A binder for this site on the pyridoxamine 5'-phosphate oxidase of Marinomonas spartinae has to deal with a chemically mixed surface. Leucines, phenylalanines and a proline lie among acidic side chains, histidines and open loop backbone. Covering the nonpolar groups means approaching the polar ones, which need new partners if they give up their water.

Target sequence: MTMSTDTSQMSNQIKTILETVTSLQLATLSLQNRPFSSYAPYALGENCFYLLVSELSPHTHHLHNHPIGCVMIVQQESESNNPYLRPRVQYDVTAEFIEQDSEEWTTGIQLLTDRFGETVTTLVAQKDFYLVRLDPEKVNFIQQFKNDYVIDDTVLY

Starting binder: MMTEEEKEKYIKRLREIIERYAKWAEELLKKIDKSDDEVDSEIAAILLDLIEQGEQEIEELEK

Predicted complex (target, then binder):
């Protein structure tokens, strides 16, 4: 019996999470240098995340002041059988605020609009929303646990 | 670390945005009362949530 775990299979698992979970958990540093947790809807760029963030959300000012963070994208709880083994990915990221009306701005807003529709175009018309790119610096963790690893589950089906 | 001057400028900016969003949310809520526009409902809810976030941040900054 051959157990198969290869790079292409792990890449597909990551892709599945990123395609099905459309908000990310975000850790930033507050203005007092304390951990702050929040979330944001995101779209995938070529090798980055794009966020549309409001000036009223504290994480926007945190990223402007200290452009570092940590991202987690985790499988929805309703899709997991084991609360200790939820498929997820984690990244250390850096943030860049994308200049309005640049080529990258247009691309990032289009990617967000493709995912989330008129909500994005309505909000982005406000002068106090910003496009932020999060660049992954380090992949901290990838976890997918196969049901077959628990031998009893495989035998039962 | 923010100076008091930077903090007050930031608070003033947050209050200006909150006021604008409160007016916009009020206008959307009047429209929703007359129609079932799902996008208007979503935007109104988002604006109210953002206002709450901004108000909580102002409270924290004023401590």

The binder has two helices. The first faces the target's E55, L56 and D128, while the second runs from the target's T119 and L123, past F129, to P58. Each variant is built on the best design so far, the incumbent, and compared with it. All structures and all shifts in binding are computational predictions, and none has been checked by experiment.

## Variant 1: positions 14, 24, 46 and 57

The combination L14->F, W24->N, I46->Y and E57->D is computed to be strongly unfavorable. Binder N24 hydrogen bonds to target Q126 but loses the tryptophan's packing on T122, and the shorter D57 only grazes target P58. The new rings at 14 and 46 add contacts with target E55 and F129, respectively. Lost packing may outweigh these gains, though no single mutation can be blamed. The starting design stays.

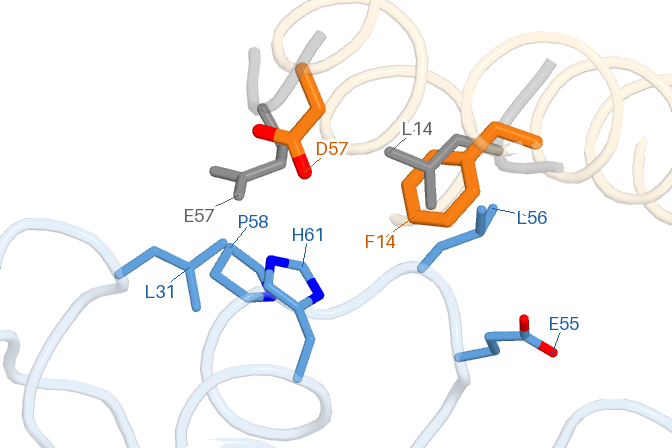
L14->F and E57->D near target E55, L56, P58 and H61, with old side chains gray, new ones orange and target residues blue. Throughout, dashed lines are the polar contacts of just the one model drawn; a bond that most other predictions lack is treated as absent in the text.

## Variant 2: position 42

E42->N is computed to be neutral. The binder's glutamate hydrogen bonds to target T119, whereas the shorter asparagine finds no lasting partner. That bond seems to be worth little, and the incumbent is unchanged.

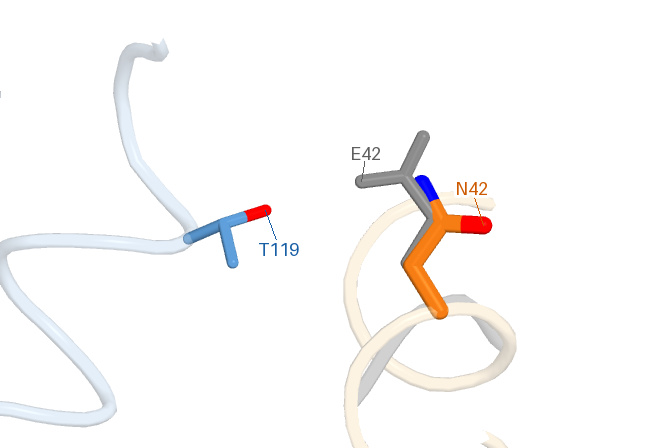
E42->N beside target T119.

## Variant 3: positions 14, 20, 51 and 61

Together, L14->H, R20->K, I51->V and L61->F are computed to be unfavorable and are dropped. Binder H14 still meets target L56, K20 keeps the salt bridge to target D128, and F61 settles against target L31. Elsewhere, binder L50 and Q53 lose their packing on target L56 and S57. The contacts point to no clear cause.

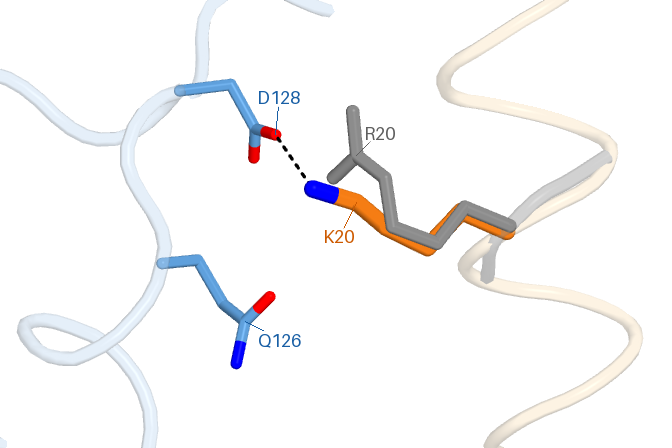
R20->K with target Q126 and D128.

## Variant 4: position 57

For E57->L, the computed effect is negligible. Leucine keeps the contact with target P58 and adds H61, but binder Y21 and L50 lose packing on target F129 and L56, respectively. Simply making this position nonpolar brings no predicted gain, so the glutamate remains.

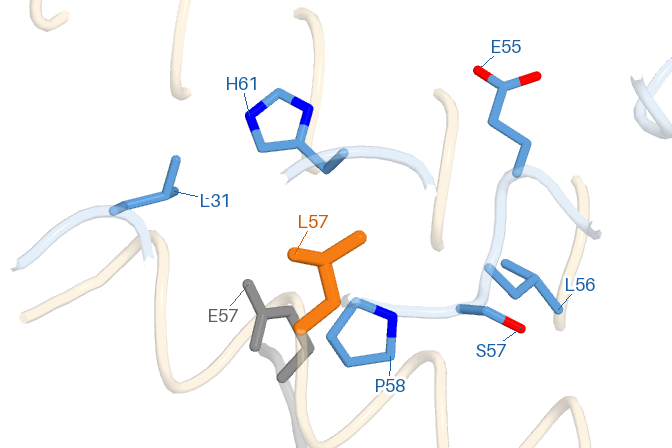
E57->L near target P58 and H61.

## Variant 5: positions 50, 51, 53 and 54

L50->F, I51->V, Q53->P and G54->D are computed to be highly unfavorable, and the variant is discarded with no reliable binding pose. In the incumbent, binder L50 rests on target S54, L56 and F129, and Q53 hydrogen bonds to target S57. Proline cannot supply that side-chain bond and tends to disrupt a helix, while aspartate at 54 would put a charge near target L56. Either could contribute.

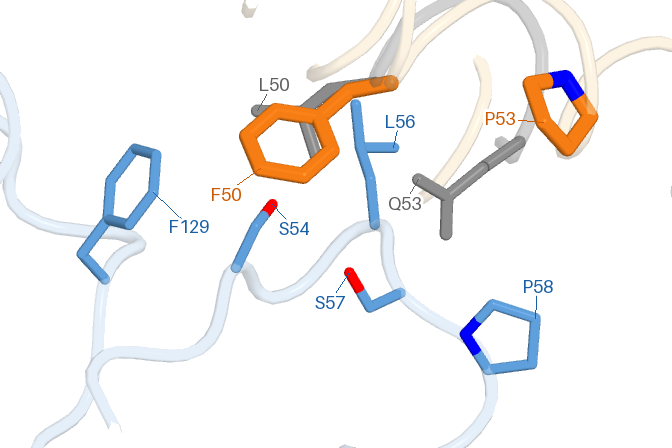
L50->F and Q53->P with target S54, L56, S57, P58 and F129.

## Variant 6: positions 1, 43, 57 and 63

M1->S, I43->L, E57->Y and K63->Q are computed to be favorable as a set. Where the glutamate packed only on target P58, binder Y57 spreads across L31, P58 and H61, a surface that suits a flat ring. Binder Q63 picks up target Q32, S1 has no steady contact, and L43 keeps target T122 while giving up T119 and L123. The tyrosine is a plausible contributor, but it is not isolated here. All four mutations pass into the new incumbent.

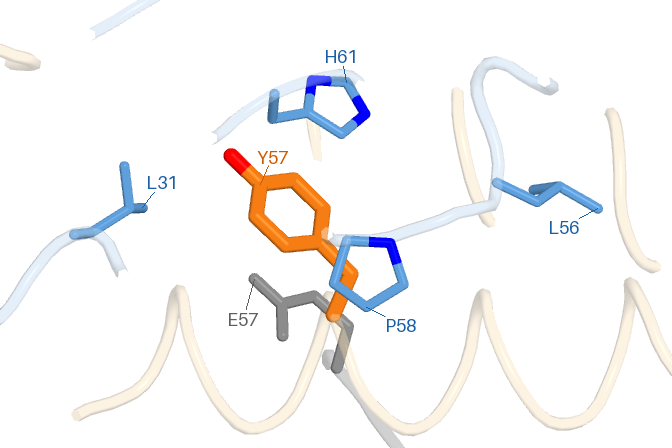
E57->Y among target L31, L56, P58 and H61.

## Variant 7: positions 21, 46, 54 and 57

With Y21->V, I46->F, G54->F and Y57->Q, the change is computed to be strongly unfavorable. No dependable pose emerges, and the incumbent stands. Its G54 makes a backbone-to-backbone hydrogen bond with target L56, a close approach that a phenyl ring could obstruct. The variant also removes the binder rings covering target L56 and P58, so the cause may be shared.

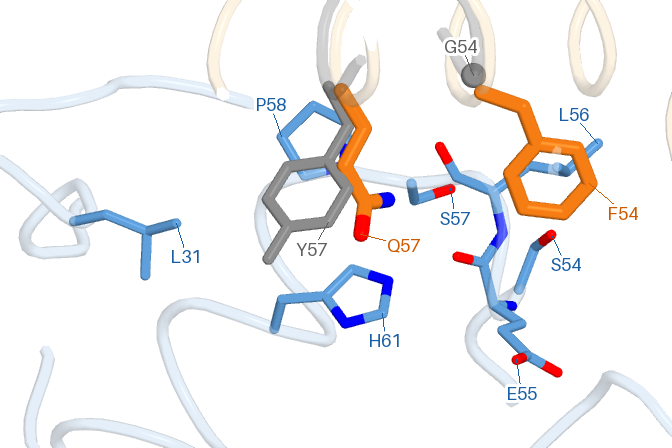
Y57->Q and G54->F laid onto the earlier design's pose, near target L31, L56, P58 and H61.

## Variant 8: position 21

Y21->F is computed to make no real difference. Without its hydroxyl, the binder's ring loses the hydrogen bond to target D128, but it stays on L56 and gains F129. This looks like an even trade of polar for nonpolar contact, and tyrosine is retained.

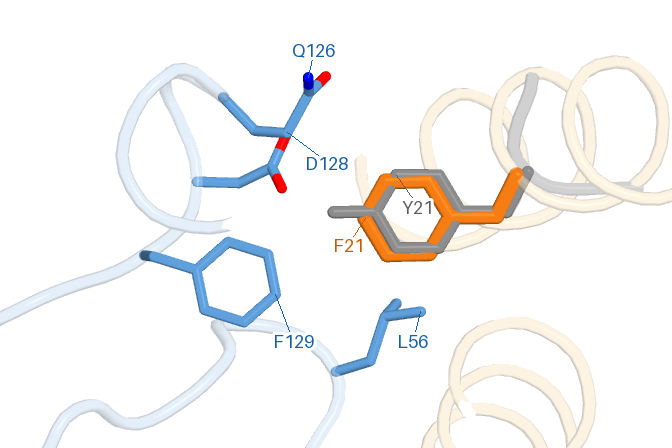
Y21->F with target L56, Q126, D128 and F129.

## Variant 9: position 57

Y57->V is computed to be unfavorable. Valine still touches target P58 and H61 and adds S57, but it no longer reaches L31, and binder E60 loses its packing on target H62. A small branched side chain probably covers this patch less well than a ring, and it is also a poor helix former. The incumbent keeps Y57.

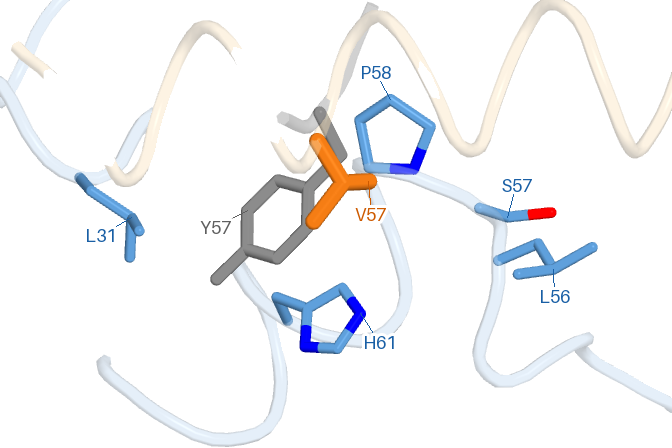
Y57->V near target L31, S57, P58 and H61.

## Variant 10: positions 17, 57, 60 and 61

The set I17->T, Y57->F, E60->H and L61->F is computed to be markedly unfavorable and is not kept. Binder F57 preserves the tyrosine's packing partners, and F61 gains target L31. The incumbent's E60, however, hydrogen bonds to target H62 and the backbone of L31, and its own backbone bonds to target Q32; H60 merely brushes Q32. Binder T17 also trades packing on target E55 and D128 for a hydrogen bond to E55. Positions 60 and 17 are the likelier sources of the penalty.

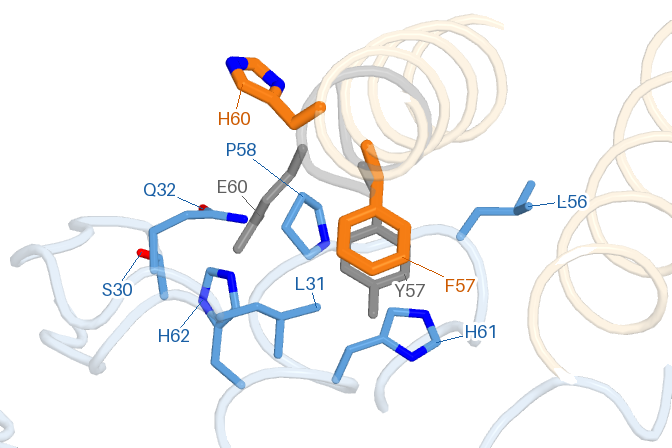
Y57->F and E60->H with target L31, Q32, P58, H61 and H62.

## Variant 11: positions 13, 46, 60 and 61

R13->E, I46->F, E60->K and L61->M are computed to be very unfavorable, leaving the incumbent in place. Binder E13 loses the arginine's salt bridge and puts a like charge near target E55. Lysine at 60 cannot accept hydrogen bonds as the carboxylate does and, like M61, holds no steady contact. Binder F46 gains target F129, but the charge reversals probably outweigh it.

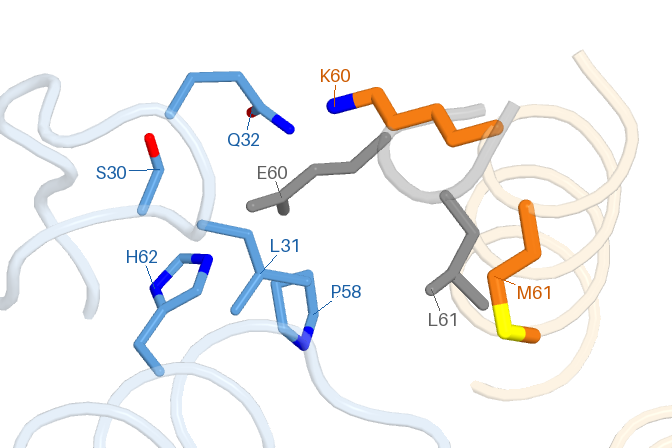
E60->K and L61->M near target S30, L31, Q32 and H62.

## Variant 12: position 10

Y10->T is computed to be favorable. The binder's tyrosine hydrogen bonds to target E55 and packs on E55 and H61, whereas threonine has no persistent target contact. Meanwhile, binder L14 regains target L56 and binder L61 packs on target L31. Removing the ring may let the helices seat better, though the contacts at position 10 do not themselves explain the gain. This variant becomes the incumbent.

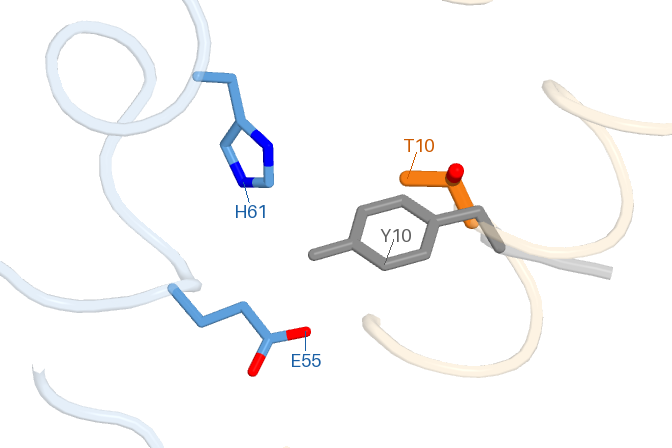
Y10->T beside target E55 and H61.

## Variant 13: positions 50, 54, 60 and 61

Combining L50->T, G54->M, E60->M and L61->W is computed to be strongly unfavorable, with no trustworthy pose, and nothing carries forward. The mutations shrink the binder side chain on target F129, add bulk at the backbone contact with target L56, and remove the carboxylate that engages target H62. Any of these could unseat the second helix.

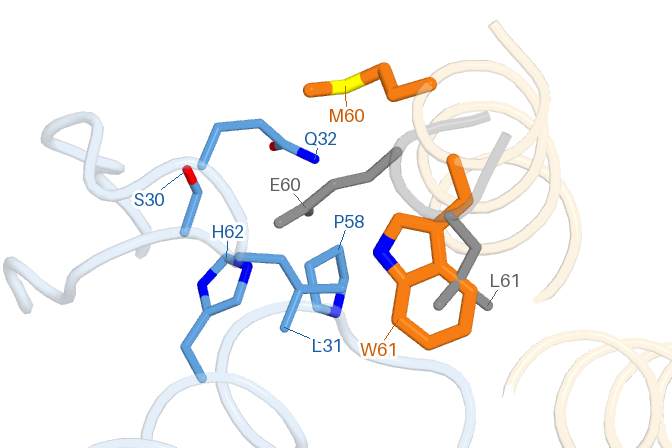
E60->M and L61->W laid onto the earlier design's pose, near target L31, Q32 and H62.

## Variant 14: positions 20, 50, 53 and 60

R20->K, L50->F, Q53->W and E60->L are computed to be heavily unfavorable, and the incumbent holds. Binder K20 keeps the salt bridge to target D128. Packing expands, with binder F50 on target S54, L123 and F129 and binder W53 on target F36, S38, S57 and P58. But the hydrogen bond to S57 disappears, and binder L60 keeps none of the glutamate's contacts. Added bulk apparently fails to repay these polar losses, and may itself fit poorly.

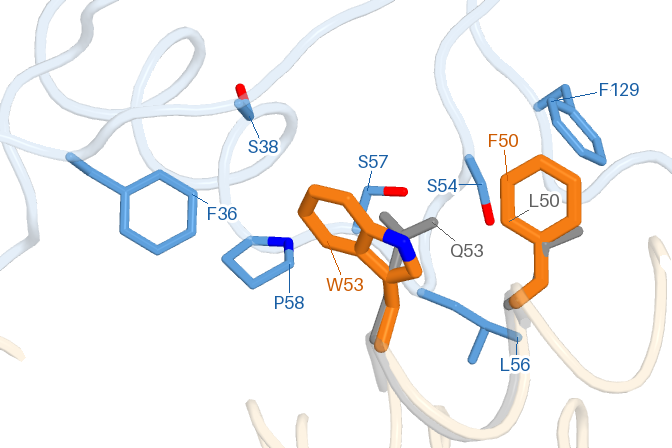
Q53->W and L50->F with target F36, S38, S54, S57, P58 and F129.

## Variant 15: positions 10, 14, 21 and 22

The computed result of T10->R, L14->A, Y21->F and A22->G is essentially neutral. Binder R10 only skims target H61, A14 gives up most of the leucine's contact with target E55 and L56, and G22 has no target partner. Binder F21 again exchanges target D128 for F129. A large side chain at 14 seems dispensable in this setting. None of the mutations is adopted.

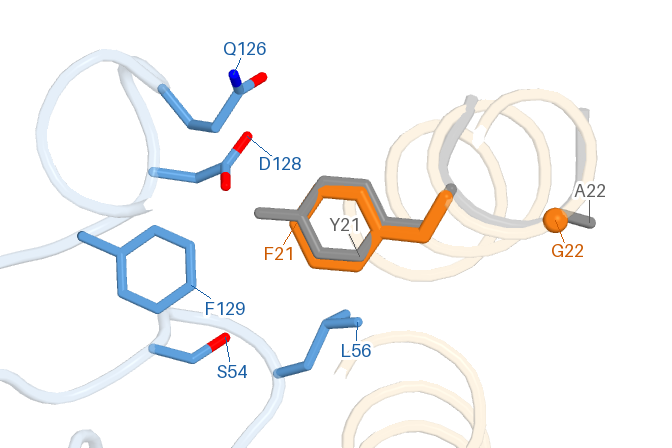
Y21->F and A22->G near target L56, D128 and F129.

## Variant 16: position 21

Y21->F alone, now alongside T10, is again computed to be neutral. The binder's ring stays on target L56 and swaps D128 for F129, while binder L50 gains target S54. The hydroxyl appears optional in both backgrounds, and the incumbent keeps it.

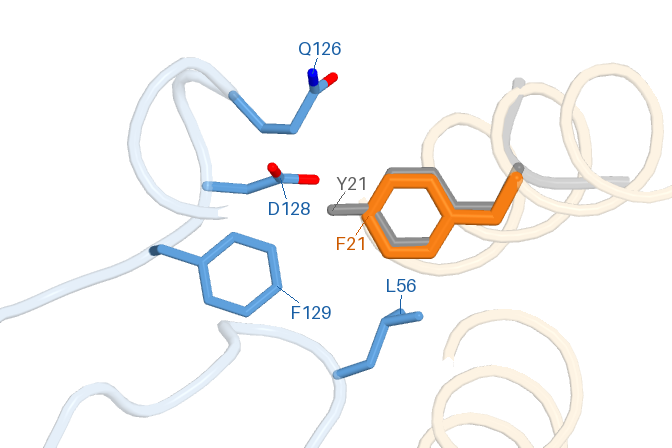
Y21->F with target L56, Q126, D128 and F129.

## Variant 17: positions 21, 31, 55 and 62

Y21->F with K31->E, E55->Y and E62->R is computed to leave binding about level. Binder F21 behaves as before. Binder positions 31, 55 and 62 make no steady target contact with either side chain, which probably explains why even charge reversals are tolerated. The incumbent is unchanged.

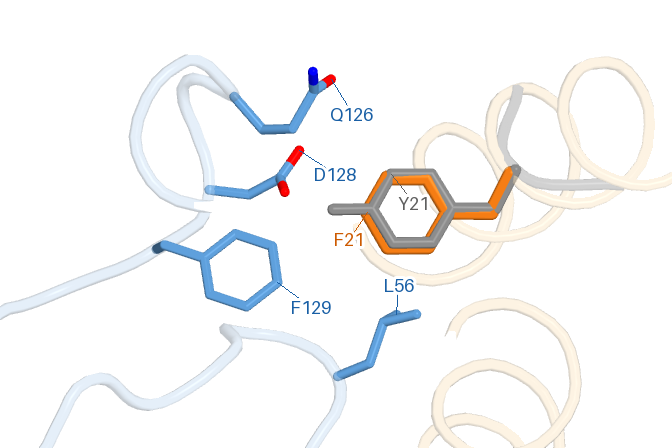
Y21->F near target L56, D128 and F129.

## Variant 18: positions 13, 17, 18 and 57

R13->D, I17->R, I18->L and Y57->I are computed to be sharply unfavorable and are set aside. Binder D13 loses the salt bridge to target E55. Binder R17 forms one with target D128, but R20 loses its own, so the pairing merely changes hands. Binder L18 stays on target L56, while I57, like valine, misses target L31. The acid at 13 and the missing ring are both plausible causes.

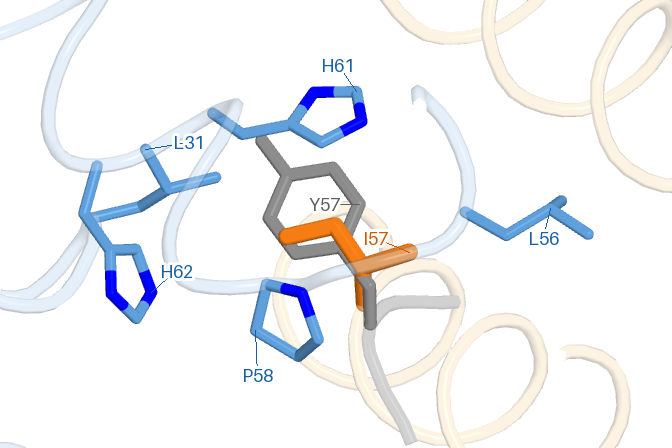
Y57->I near target L31, P58, H61 and H62.

## Variant 19: position 57

Y57->H is computed to be neutral, so tyrosine stays. Histidine packs on target P58 and H61 and hydrogen bonds to H61 and the backbone of L56, while binder G54 loses its bond to L56. Like valine, histidine does not pack on target L31, so that loss alone is unlikely to explain valine's penalty. A ring with polar partners seems able to compensate.

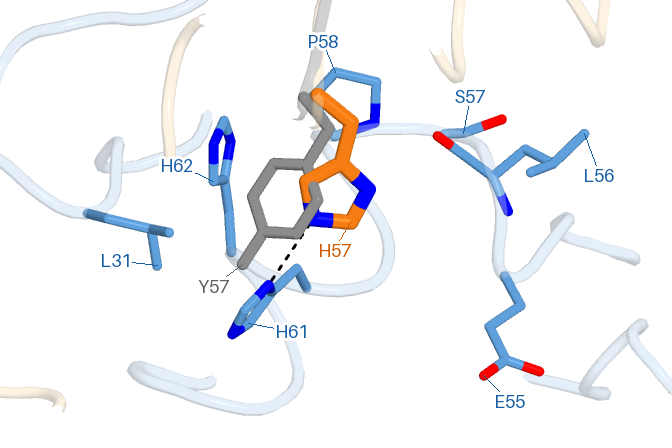
Y57->H with target L31, L56, P58 and H61.

## What the target wants

The best design is variant 12, which carries M1->S, Y10->T, I43->L, E57->Y and K63->Q. It is predicted to bind better than the start, with a confidently modelled interface.

Final binder: SMTEEEKEKTIKRLREIIERYAKWAEELLKKIDKSDDEVDSELAAILLDLIEQGEQYIEELEQ

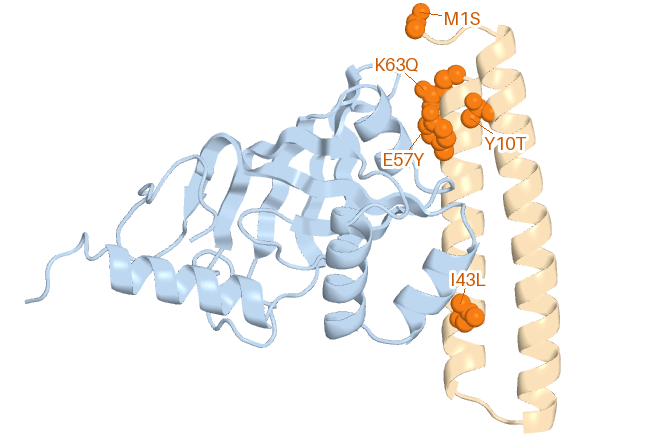
The final complex, with the target pale blue, the binder pale orange and the side chains that differ from the start as orange spheres.

The predictions favor nonpolar cover for the target's L56 and F129, supplied by binder I17, I18, L50 and a ring at 21, either tyrosine or phenylalanine. Binder W24 and L43 extend this cover to target T122. Beside it, binder R13 and R20 pair with target E55 and D128, and Q53 hydrogen bonds to target S57. Over target P58 and H61, tyrosine or histidine at binder position 57 is preferred, and threonine does better than tyrosine at position 10.

The predictions also favor keeping binder G54, which allows a close approach to the target's L56 backbone, and binder E60, which engages target H62 and the L31 loop. They argue against an acid at 13, valine at 57, proline at 53 and any replacement tried at 54 or 60. Of these cautions, only valine rests on a single mutation; the rest are inferred from variants with several changes.